# Reshaping a nanobody against a bacterial DnaJ fusion protein

The starting design was a 123-residue nanobody that lay along the exposed strands of its target. That target was a bacterial fusion of alkaline phosphatase and a DnaJ domain-containing chaperone protein, and the sequence used may be just one domain of it. Every structure and outcome here came from computation, and none from experiment.

Target sequence: MLPLLFTPVTKGSGGSGGSGGSGRDLRAELPLTLEEAFHGGERVVEVAGRRVSVRIPPGVREGSVIRVPGMGGQGNPPGDLLLVVRLLPH

Starting nanobody: QVQLQESGGGLVQAGSSLRLACAATGSTFGINDMGWYRQAPGKQRGMVAIISNGGRTRYADSVKGRFTISRDNAKNTVYLQMNSLKPEDTATYYCHADQYEEEEGEPWISQYWGQGTQVTVSS

Predicted complex (target, then binder):
């Protein structure tokens, strides 16, 4: 399991904690080495106390957005989990 | 949105075969790779087999020669033929699909998972 903390990098407007509101999208950067991005793989990330399985498709590029629908903030409907690929310096 | 529904799991004796199916429904344009993953209790979810929309396949070493992945693109359905099943194959099997999109010039890859189907192989 990859122990990433939830790291919202966008403004927290629009979402509400009240009943009936849409869940907010949660955004985090996903650091990958060039080798990891080339081969792809599987990761388990922790989001808001939950484990979420994520596939890294082979050949992802810097700035690719991996979206896992419904795994973001609670709400009706739940928000999405957005992982933005960041290729680590070499 | 895409919904994935698995079927075909069950309890079987070692040496038996099972065929899993997974149908993708909803907004299926842009679906590319589809595949099967499995997770046994206390273990990490792991890849079993992947097939591209062009038919290229990849298998985990532990299942090569015993499992065959195939797909029917017209039905957006992927299958896993599991032969010579072993107790070590016992797991929940999850269907997975990638959907490639482009939003405002940026590449987006949406990932969908099924709810899972249990395969139990007894000795």
């Amino acid at each position: 399991m990859l122990p990433l903390l939830f790291t919202p990098v966008t403004k927290g407007s629009g979402g509400s904690g009240g009943s009936g509101g849409s869940g907010r999208d949660l955004r985090a950067e996903l650091p990958l080495t060039l080798e990891e991005a080339f081969h792809g793989g599987e990761r388990v990330v922790e989001v808001a106390g939950r484990r979420v399985s994520v596939r890294i498709p082979p050949g992802v590029r810097e700035g690719s957005v991996i979206r896992v629908p419904g795994m973001g903030g609670q709400g009706n409907p739940p928000g999405d989990l957005l992982l933005v690929v960041r290729l680590l310096p070499h | 949105q895409v919904q994935l529904q698995e079927s075909g799991g069950g309890l079987v004796q070692a040496g038996s075969s099972l065929r899993l199916a997974c149908a993708a429904t909803g907004s299926t344009f842009g679906i590319n790779d589809m595949g099967w993953y499995r997770q046994a209790p206390g273990k990490q979810r792991g890849m079993v087999a992947i097939i591209s929309n062009g038919g290229r396949t990849r298998y985990a070493d532990s299942v090569k020669g015993r499992f065959t992945i195939s797909r029917d693109n017209a039905k957006n359905t992927v299958y896993l033929q599991m032969n010579s099943l072993k107790p070590e194959d016992t797991a929940t099997y999850y269907c997975h699909a990638d959907q490639y999109e482009e939003e405002e010039g940026e590449p987006w890859i949406s990932q969908y998972w099924g709810q899972g189907t249990q395969v139990t192989v007894s000795s």

Residues are numbered sequentially along each chain, without an antibody numbering scheme. The binder's CDR3 loop paired backbone to backbone with target V65 and R67, while its D33 and D98 formed salt bridges with target R55. Framework residues Y37, R45 and W113 reached the target around E42, S53 and R55.

Each new design was built from the best so far, called the working design, and compared with it. All substitutions were in the binder.

## Design 1: D98Y, E106W and Y112I

All three positions lay in CDR3. D98 bridged to target R55, E106 had no stable partner, and Y112 rested on target P69.

Computed binding went down sharply. The model could not place the variant reliably, so there were no new contacts to interpret and no way to separate the substitutions.

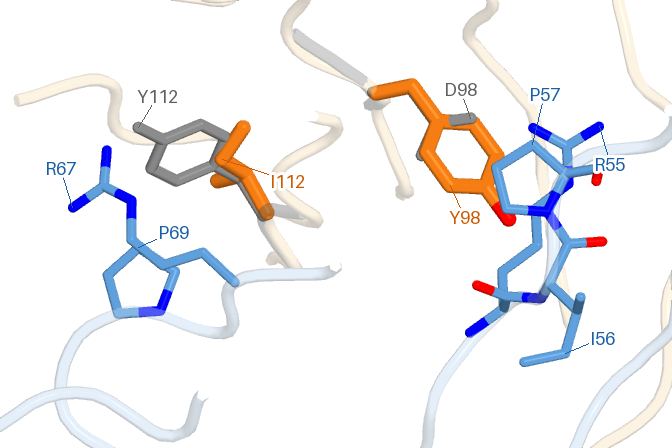
D98Y and Y112I are overlaid on the earlier pose near target R55, P57 and P69, with old side chains gray, new ones orange and target residues blue. Each close-up shows one of several predicted models, with close polar atoms joined by dashes; the text goes by what most predictions agree on, which may be fewer bonds.

## Design 2: R58S, D98A and I109Y

R58, in CDR2, sat near the similarly charged target R55, which was also D98's partner. I109 lay against target P57 and made backbone hydrogen bonds with V65 and R67.

The result was a large drop in computed binding, with no dependable pose. Removing a possible repulsion was not enough, perhaps because tyrosine fitted poorly in the middle of the paired strand.

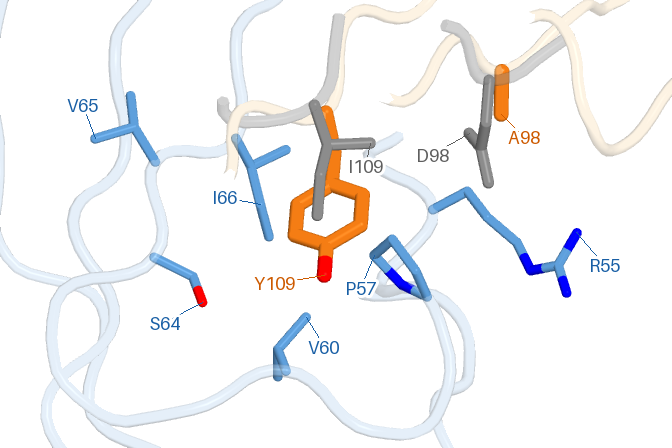
I109Y and D98A are shown with target R55, P57, V60 and I66.

## Design 3: D98G and S110L

These substitutions replaced D98's salt bridge to target R55 and the serine that hydrogen-bonded to target R67.

Again computed binding went far down, and the binder's position was uncertain. Glycine's flexibility may have loosened CDR3, though its effect could not be distinguished from leucine's.

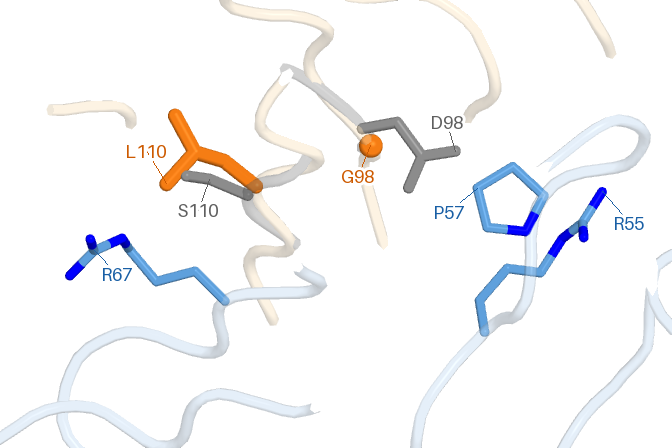
S110L and D98G appear beside target R55, P57 and R67.

## Design 4: D33R, P107E and Y112R

D33, in CDR1, paired with target R55. P107 made a backbone hydrogen bond with target V65, and Y112 covered target P69.

Computed binding fell steeply, and no trustworthy complex emerged. Reversing the charge at 33 plausibly set one arginine against another, but the other substitutions could also have contributed.

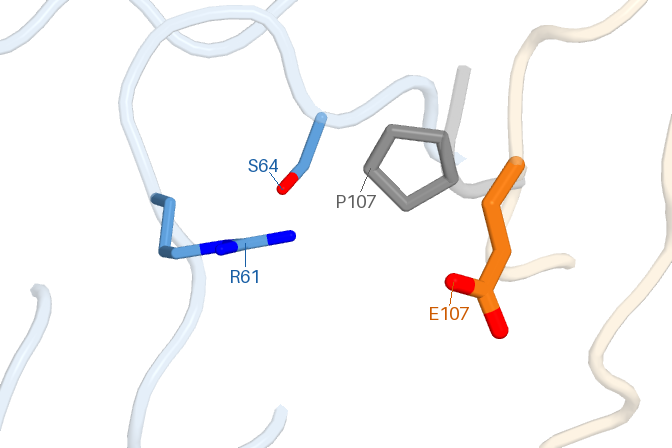
P107E is overlaid on the earlier pose near target R61 and S64.

## Design 5: Y100L, P107S and Y112K

Within CDR3, Y100 grazed target P57, P107 bonded to the backbone of target V65, and Y112 leaned on target P69.

This combination also sent computed binding far down, without a reliable pose. Losing the aromatic ring at 112 was a possible cause, shared with designs 1 and 4. The starting nanobody remained the working design.

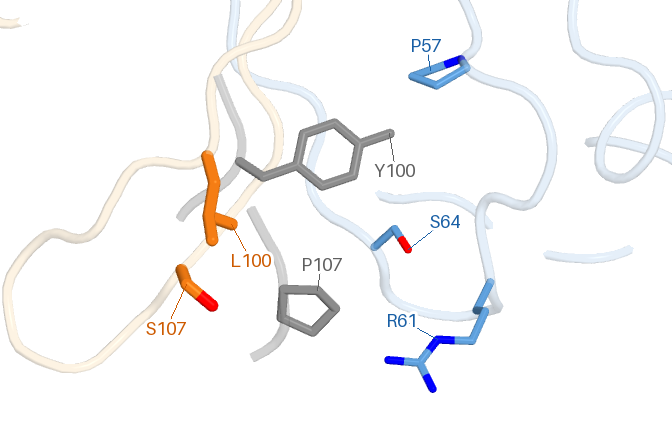
P107S and Y100L are overlaid on the earlier pose beside target P57, R61 and S64.

## Design 6: W108V and S110W

This pair moved a tryptophan two places along CDR3. W108 had rested against target V65, R67 and L82, while S110 hydrogen-bonded to R67.

Computed binding went up, and this became the working design. V108 only brushed target V65 and R67, but W110 lay against both R67 and P69. Binder D33 also packed against target R55. A broad indole ring suits the flat surfaces of arginine and proline, so it may have been more useful at 110, although neither substitution was tested alone.

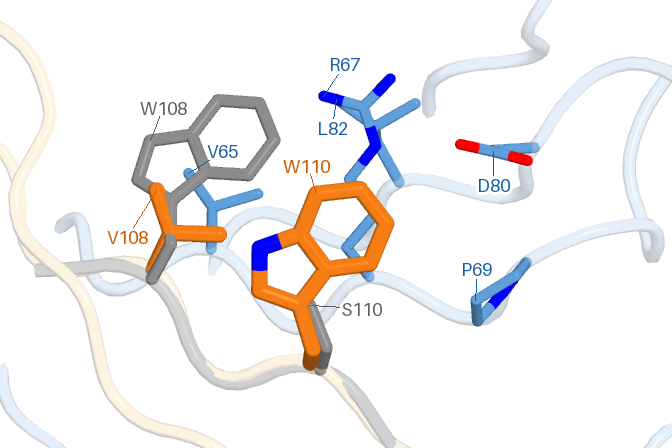
W108V and S110W are shown with target V65, R67, P69 and L82.

## Design 7: D98I and Y112F

D98 still held its salt bridge with target R55, and Y112 still sat on target P69.

Computed binding rose, and both substitutions were carried forward. I98 packed against R55, and F112 kept the P69 contact. Elsewhere, binder I109 gained contact with target I66, while D33 lost its packing on R55 but kept its salt bridge.

The charge at 98 was thus dispensable in this setting, and so was the hydroxyl at 112. Arginine has a hydrocarbon stem as well as a charged tip, which may explain why isoleucine suited it.

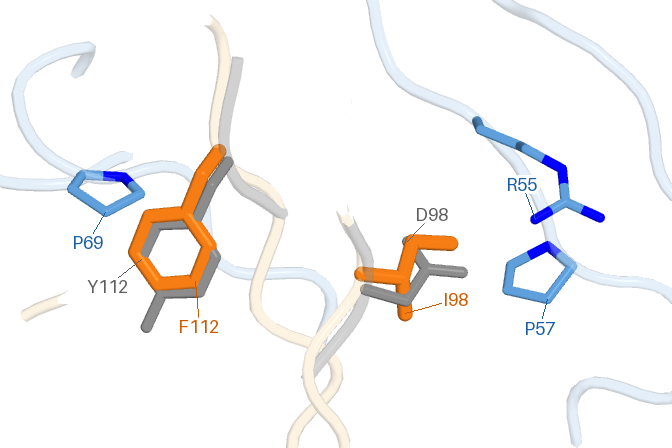
D98I and Y112F appear with target R55, P57 and P69.

## Design 8: I109Q and W110E

Two neighboring hydrophobic residues became polar. I109 had touched target P57 and I66, and W110 had spanned target R67 and P69.

Computed binding went down by a wide margin. Q109 kept the same partners and backbone bonds, while E110 formed a salt bridge with R67 but lost P69. The new charge pair probably could not repay the loss of nonpolar surface and the cost of stripping water from glutamine.

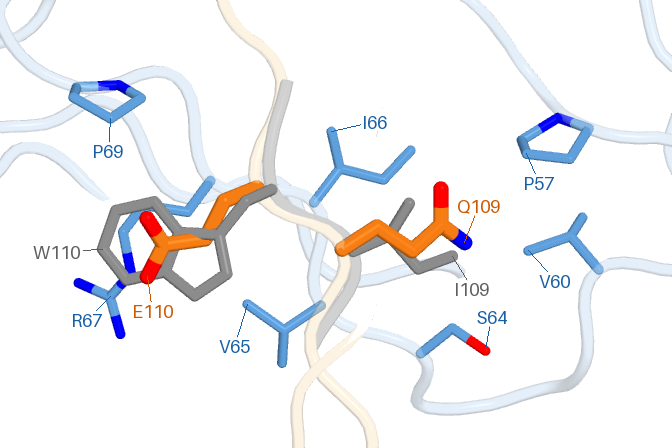
I109Q and W110E are shown among target P57, I66, R67 and P69.

## Design 9: D33E and I50E

Both residues faced target R55, D33 through a salt bridge and I50, in CDR2, through packing.

Computed binding declined. E50 took up a salt bridge with R55, while E33 scarcely reached it. E50 also lay near the negative target E42, so the design seemed to have traded one bridge for another while adding a repulsion.

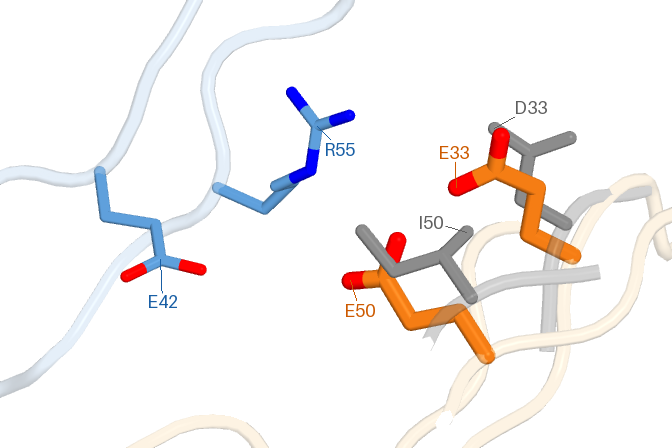
I50E and D33E appear next to target E42 and R55.

## Design 10: D33E and R58H

D33 paired with target R55. In the working design, binder R58 bridged to target E42 while also sitting close to R55's positive charge.

Computed binding stayed about level, and the working design was unchanged. E33 both packed and paired with R55, whereas H58 had no lasting contact. Binder Y37 lost its hydrogen bond to E42, and I50 its contact with R55. Glutamate therefore looked tolerable at 33, which pointed to I50E as the likelier problem in design 9.

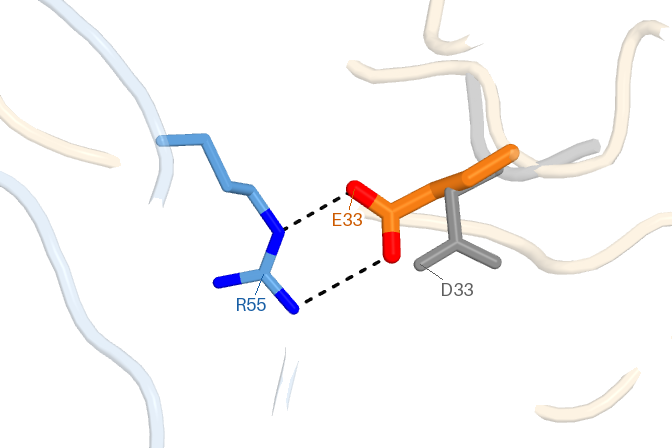
D33E is shown beside target R55.

## Design 11: R58K, P107H and Q111N

R58 lay between attraction to target E42 and repulsion from target R55. P107 by now only skimmed target R61 and V65. Q111 packed against target R55 and I66 and hydrogen-bonded to the backbones of R55 and R67.

Up went computed binding, making this the working design. K58 had no regular partner. H107 rested on R61 and restored the backbone bond to V65, while the shorter N111 kept its hydrogen bonds and packed against target V54 and R55. Binder D33 and Y100 gained packing on target R55 and P57, respectively, as I98 eased away from R55. Better strand pairing may have helped, but the credit belonged to the three substitutions together.

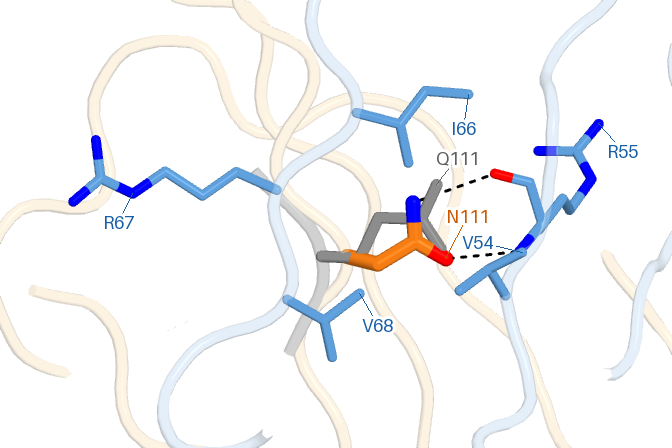
Q111N is shown among target V54, R55, I66 and R67.

## Design 12: I50R and F112K

Positive charges replaced I50, which lay against target R55, and F112, which lay against target P69.

Computed binding went down. R50 bridged to target E42 but brought its charge close to R55, mirroring the conflict in design 9. With opposite charges so near, this spot seemed to suit a neutral side chain. K112 still touched P69, though probably less snugly than a ring.

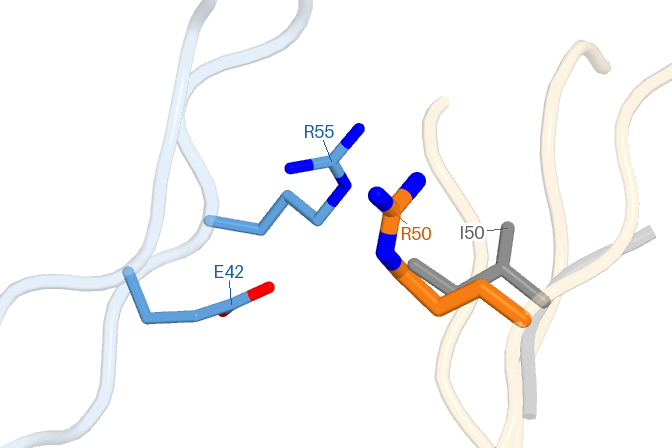
I50R appears with target E42 and R55.

## Design 13: I50D, H107Q and I109M

I50 touched target R55, and H107 touched target R61. I109 nestled among target P57, V60 and I66.

The model predicted weaker binding, even though D50 bridged to R55 and Q107 added a hydrogen bond to target S64. M109 kept P57 and V60 but exchanged I66 for S64. The extra polar bonds may not have offset the loss of both isoleucines' close packing.

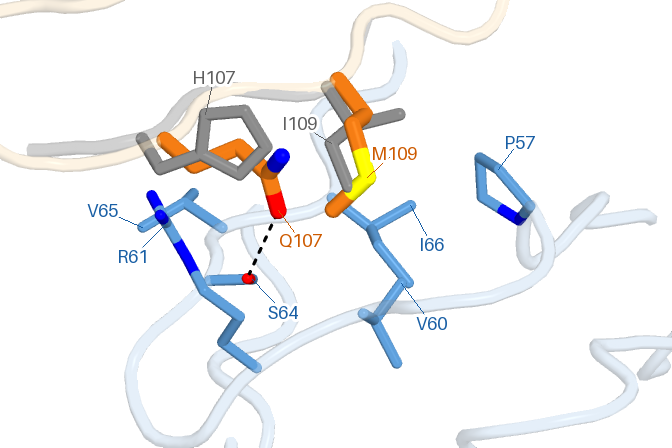
I109M and H107Q are shown with target P57, V60, R61, S64 and I66.

## Design 14: D33T and N111D

D33 packed and paired with target R55. N111 touched target V54 and R55 and hydrogen-bonded to the backbones of R55 and R67.

Computed binding dropped a long way, and the model found no convincing pose. Threonine could not supply the salt bridge, and aspartate likely put a poorly hydrated charge against the target's backbone. Either could have been responsible.

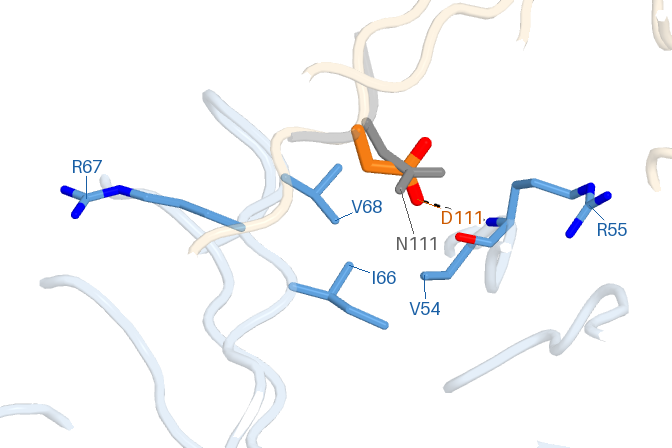
N111D appears among target V54, R55, R67 and V68.

## Design 15: E106R, I109F and N111D

E106 only grazed target V65. I109 contacted target P57, V60 and I66, and N111 sat against target V54 and R55.

Here too, computed binding went far down. R106 made only glancing contacts, and F109 lost I66 while reaching target S64. D111 kept its hydrogen bonds but packed on target V54 and V68. A charge between two valines was plausibly costly, as was a rigid ring in place of isoleucine.

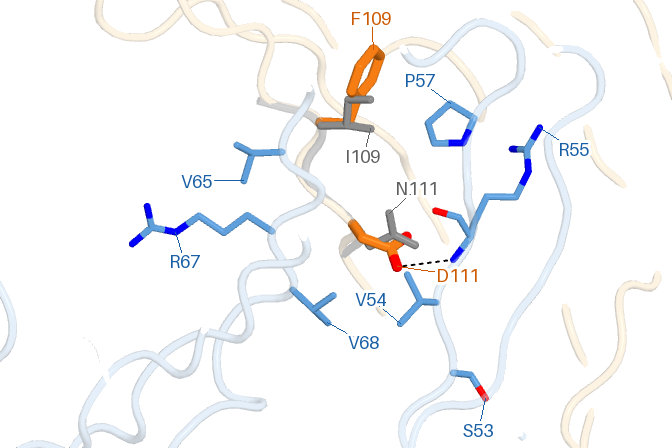
I109F and N111D are shown with target V54, R55, P57 and V68.

## Design 16: E103D, I109Q and F112L

E103 lightly touched target R67, I109 occupied its hydrophobic patch around target P57, and F112 covered target P69.

A steep fall in computed binding followed, and the binder shifted. D103 and L112 had no stable contacts. Q109 left the patch and hydrogen-bonded to the backbones of target S53 and R55, while binder Y37 and I50 lost contact with target E42 and R55, respectively. The hydrophobic residues at 109 and 112 may have helped hold the strand in register.

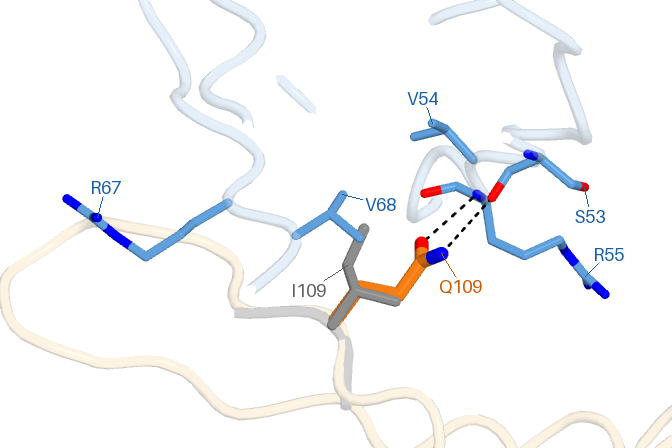
I109Q is shown near target S53, V54, R55 and R67, with the old binder overlaid on the new pose.

## Design 17: I98E and Y100I

I98 was only loosely in touch with target R55 and P57, and Y100 rested on P57.

Computed binding went down. E98 restored a salt bridge with R55 and packed on P57, but I100 had no consistent contact. The new bridge apparently did not compensate for losing tyrosine's ring, although the charge may have carried its own cost.

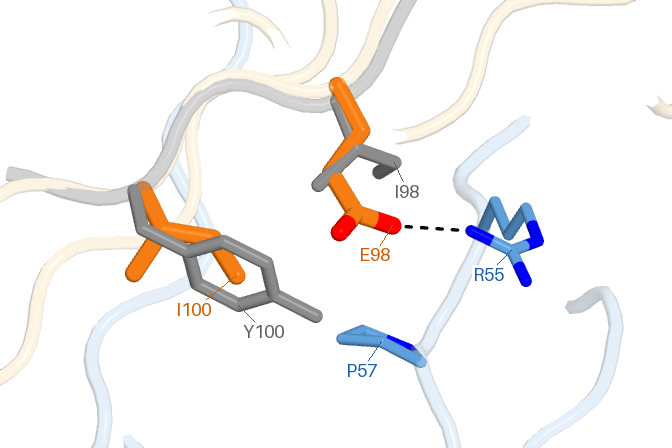
I98E and Y100I appear beside target R55 and P57.

## What this target wants from a binder

Design 11 was the best overall, with a confidently modelled interface and computed binding far above the start. It carried R58K, D98I, P107H, W108V, S110W, Q111N and Y112F.

Final nanobody: QVQLQESGGGLVQAGSSLRLACAATGSTFGINDMGWYRQAPGKQRGMVAIISNGGRTKYADSVKGRFTISRDNAKNTVYLQMNSLKPEDTATYYCHAIQYEEEEGEHVIWNFWGQGTQVTVSS

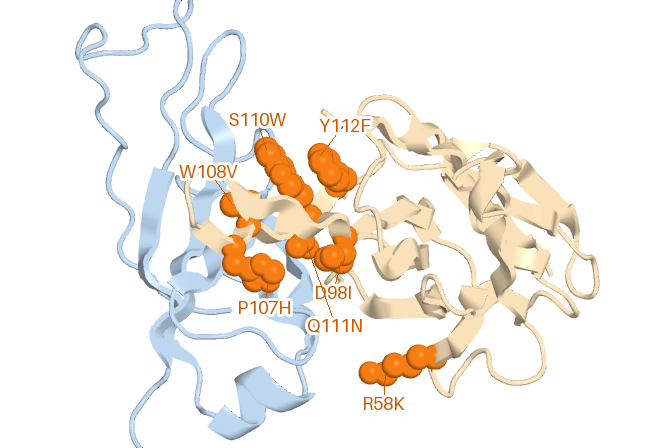
The whole final complex shows the target in pale blue, the binder in pale orange and the side chains that differ from the start as orange spheres.

The predictions favored a CDR3 strand paired with the backbone of target V65 and R67, with H107 against target R61 and a neutral amide at 111. They favored isoleucine at 109 for target P57, V60 and I66, tryptophan at 110 across R67 and P69, and aromatic rings at 100 and 112 over the target's prolines. Around target R55, they favored an acid at 33 and isoleucines at 50 and 98, supported by the framework contacts of Y37, R45 and W113.

Designs with either charge at 50, aspartate at 111, a replacement for I109 or a nonaromatic residue at 112 all had lower computed binding. Since substitutions always came in groups, these preferences remain inferences. Across them, the predictions favored keeping close nonpolar packing over trading it for another salt bridge.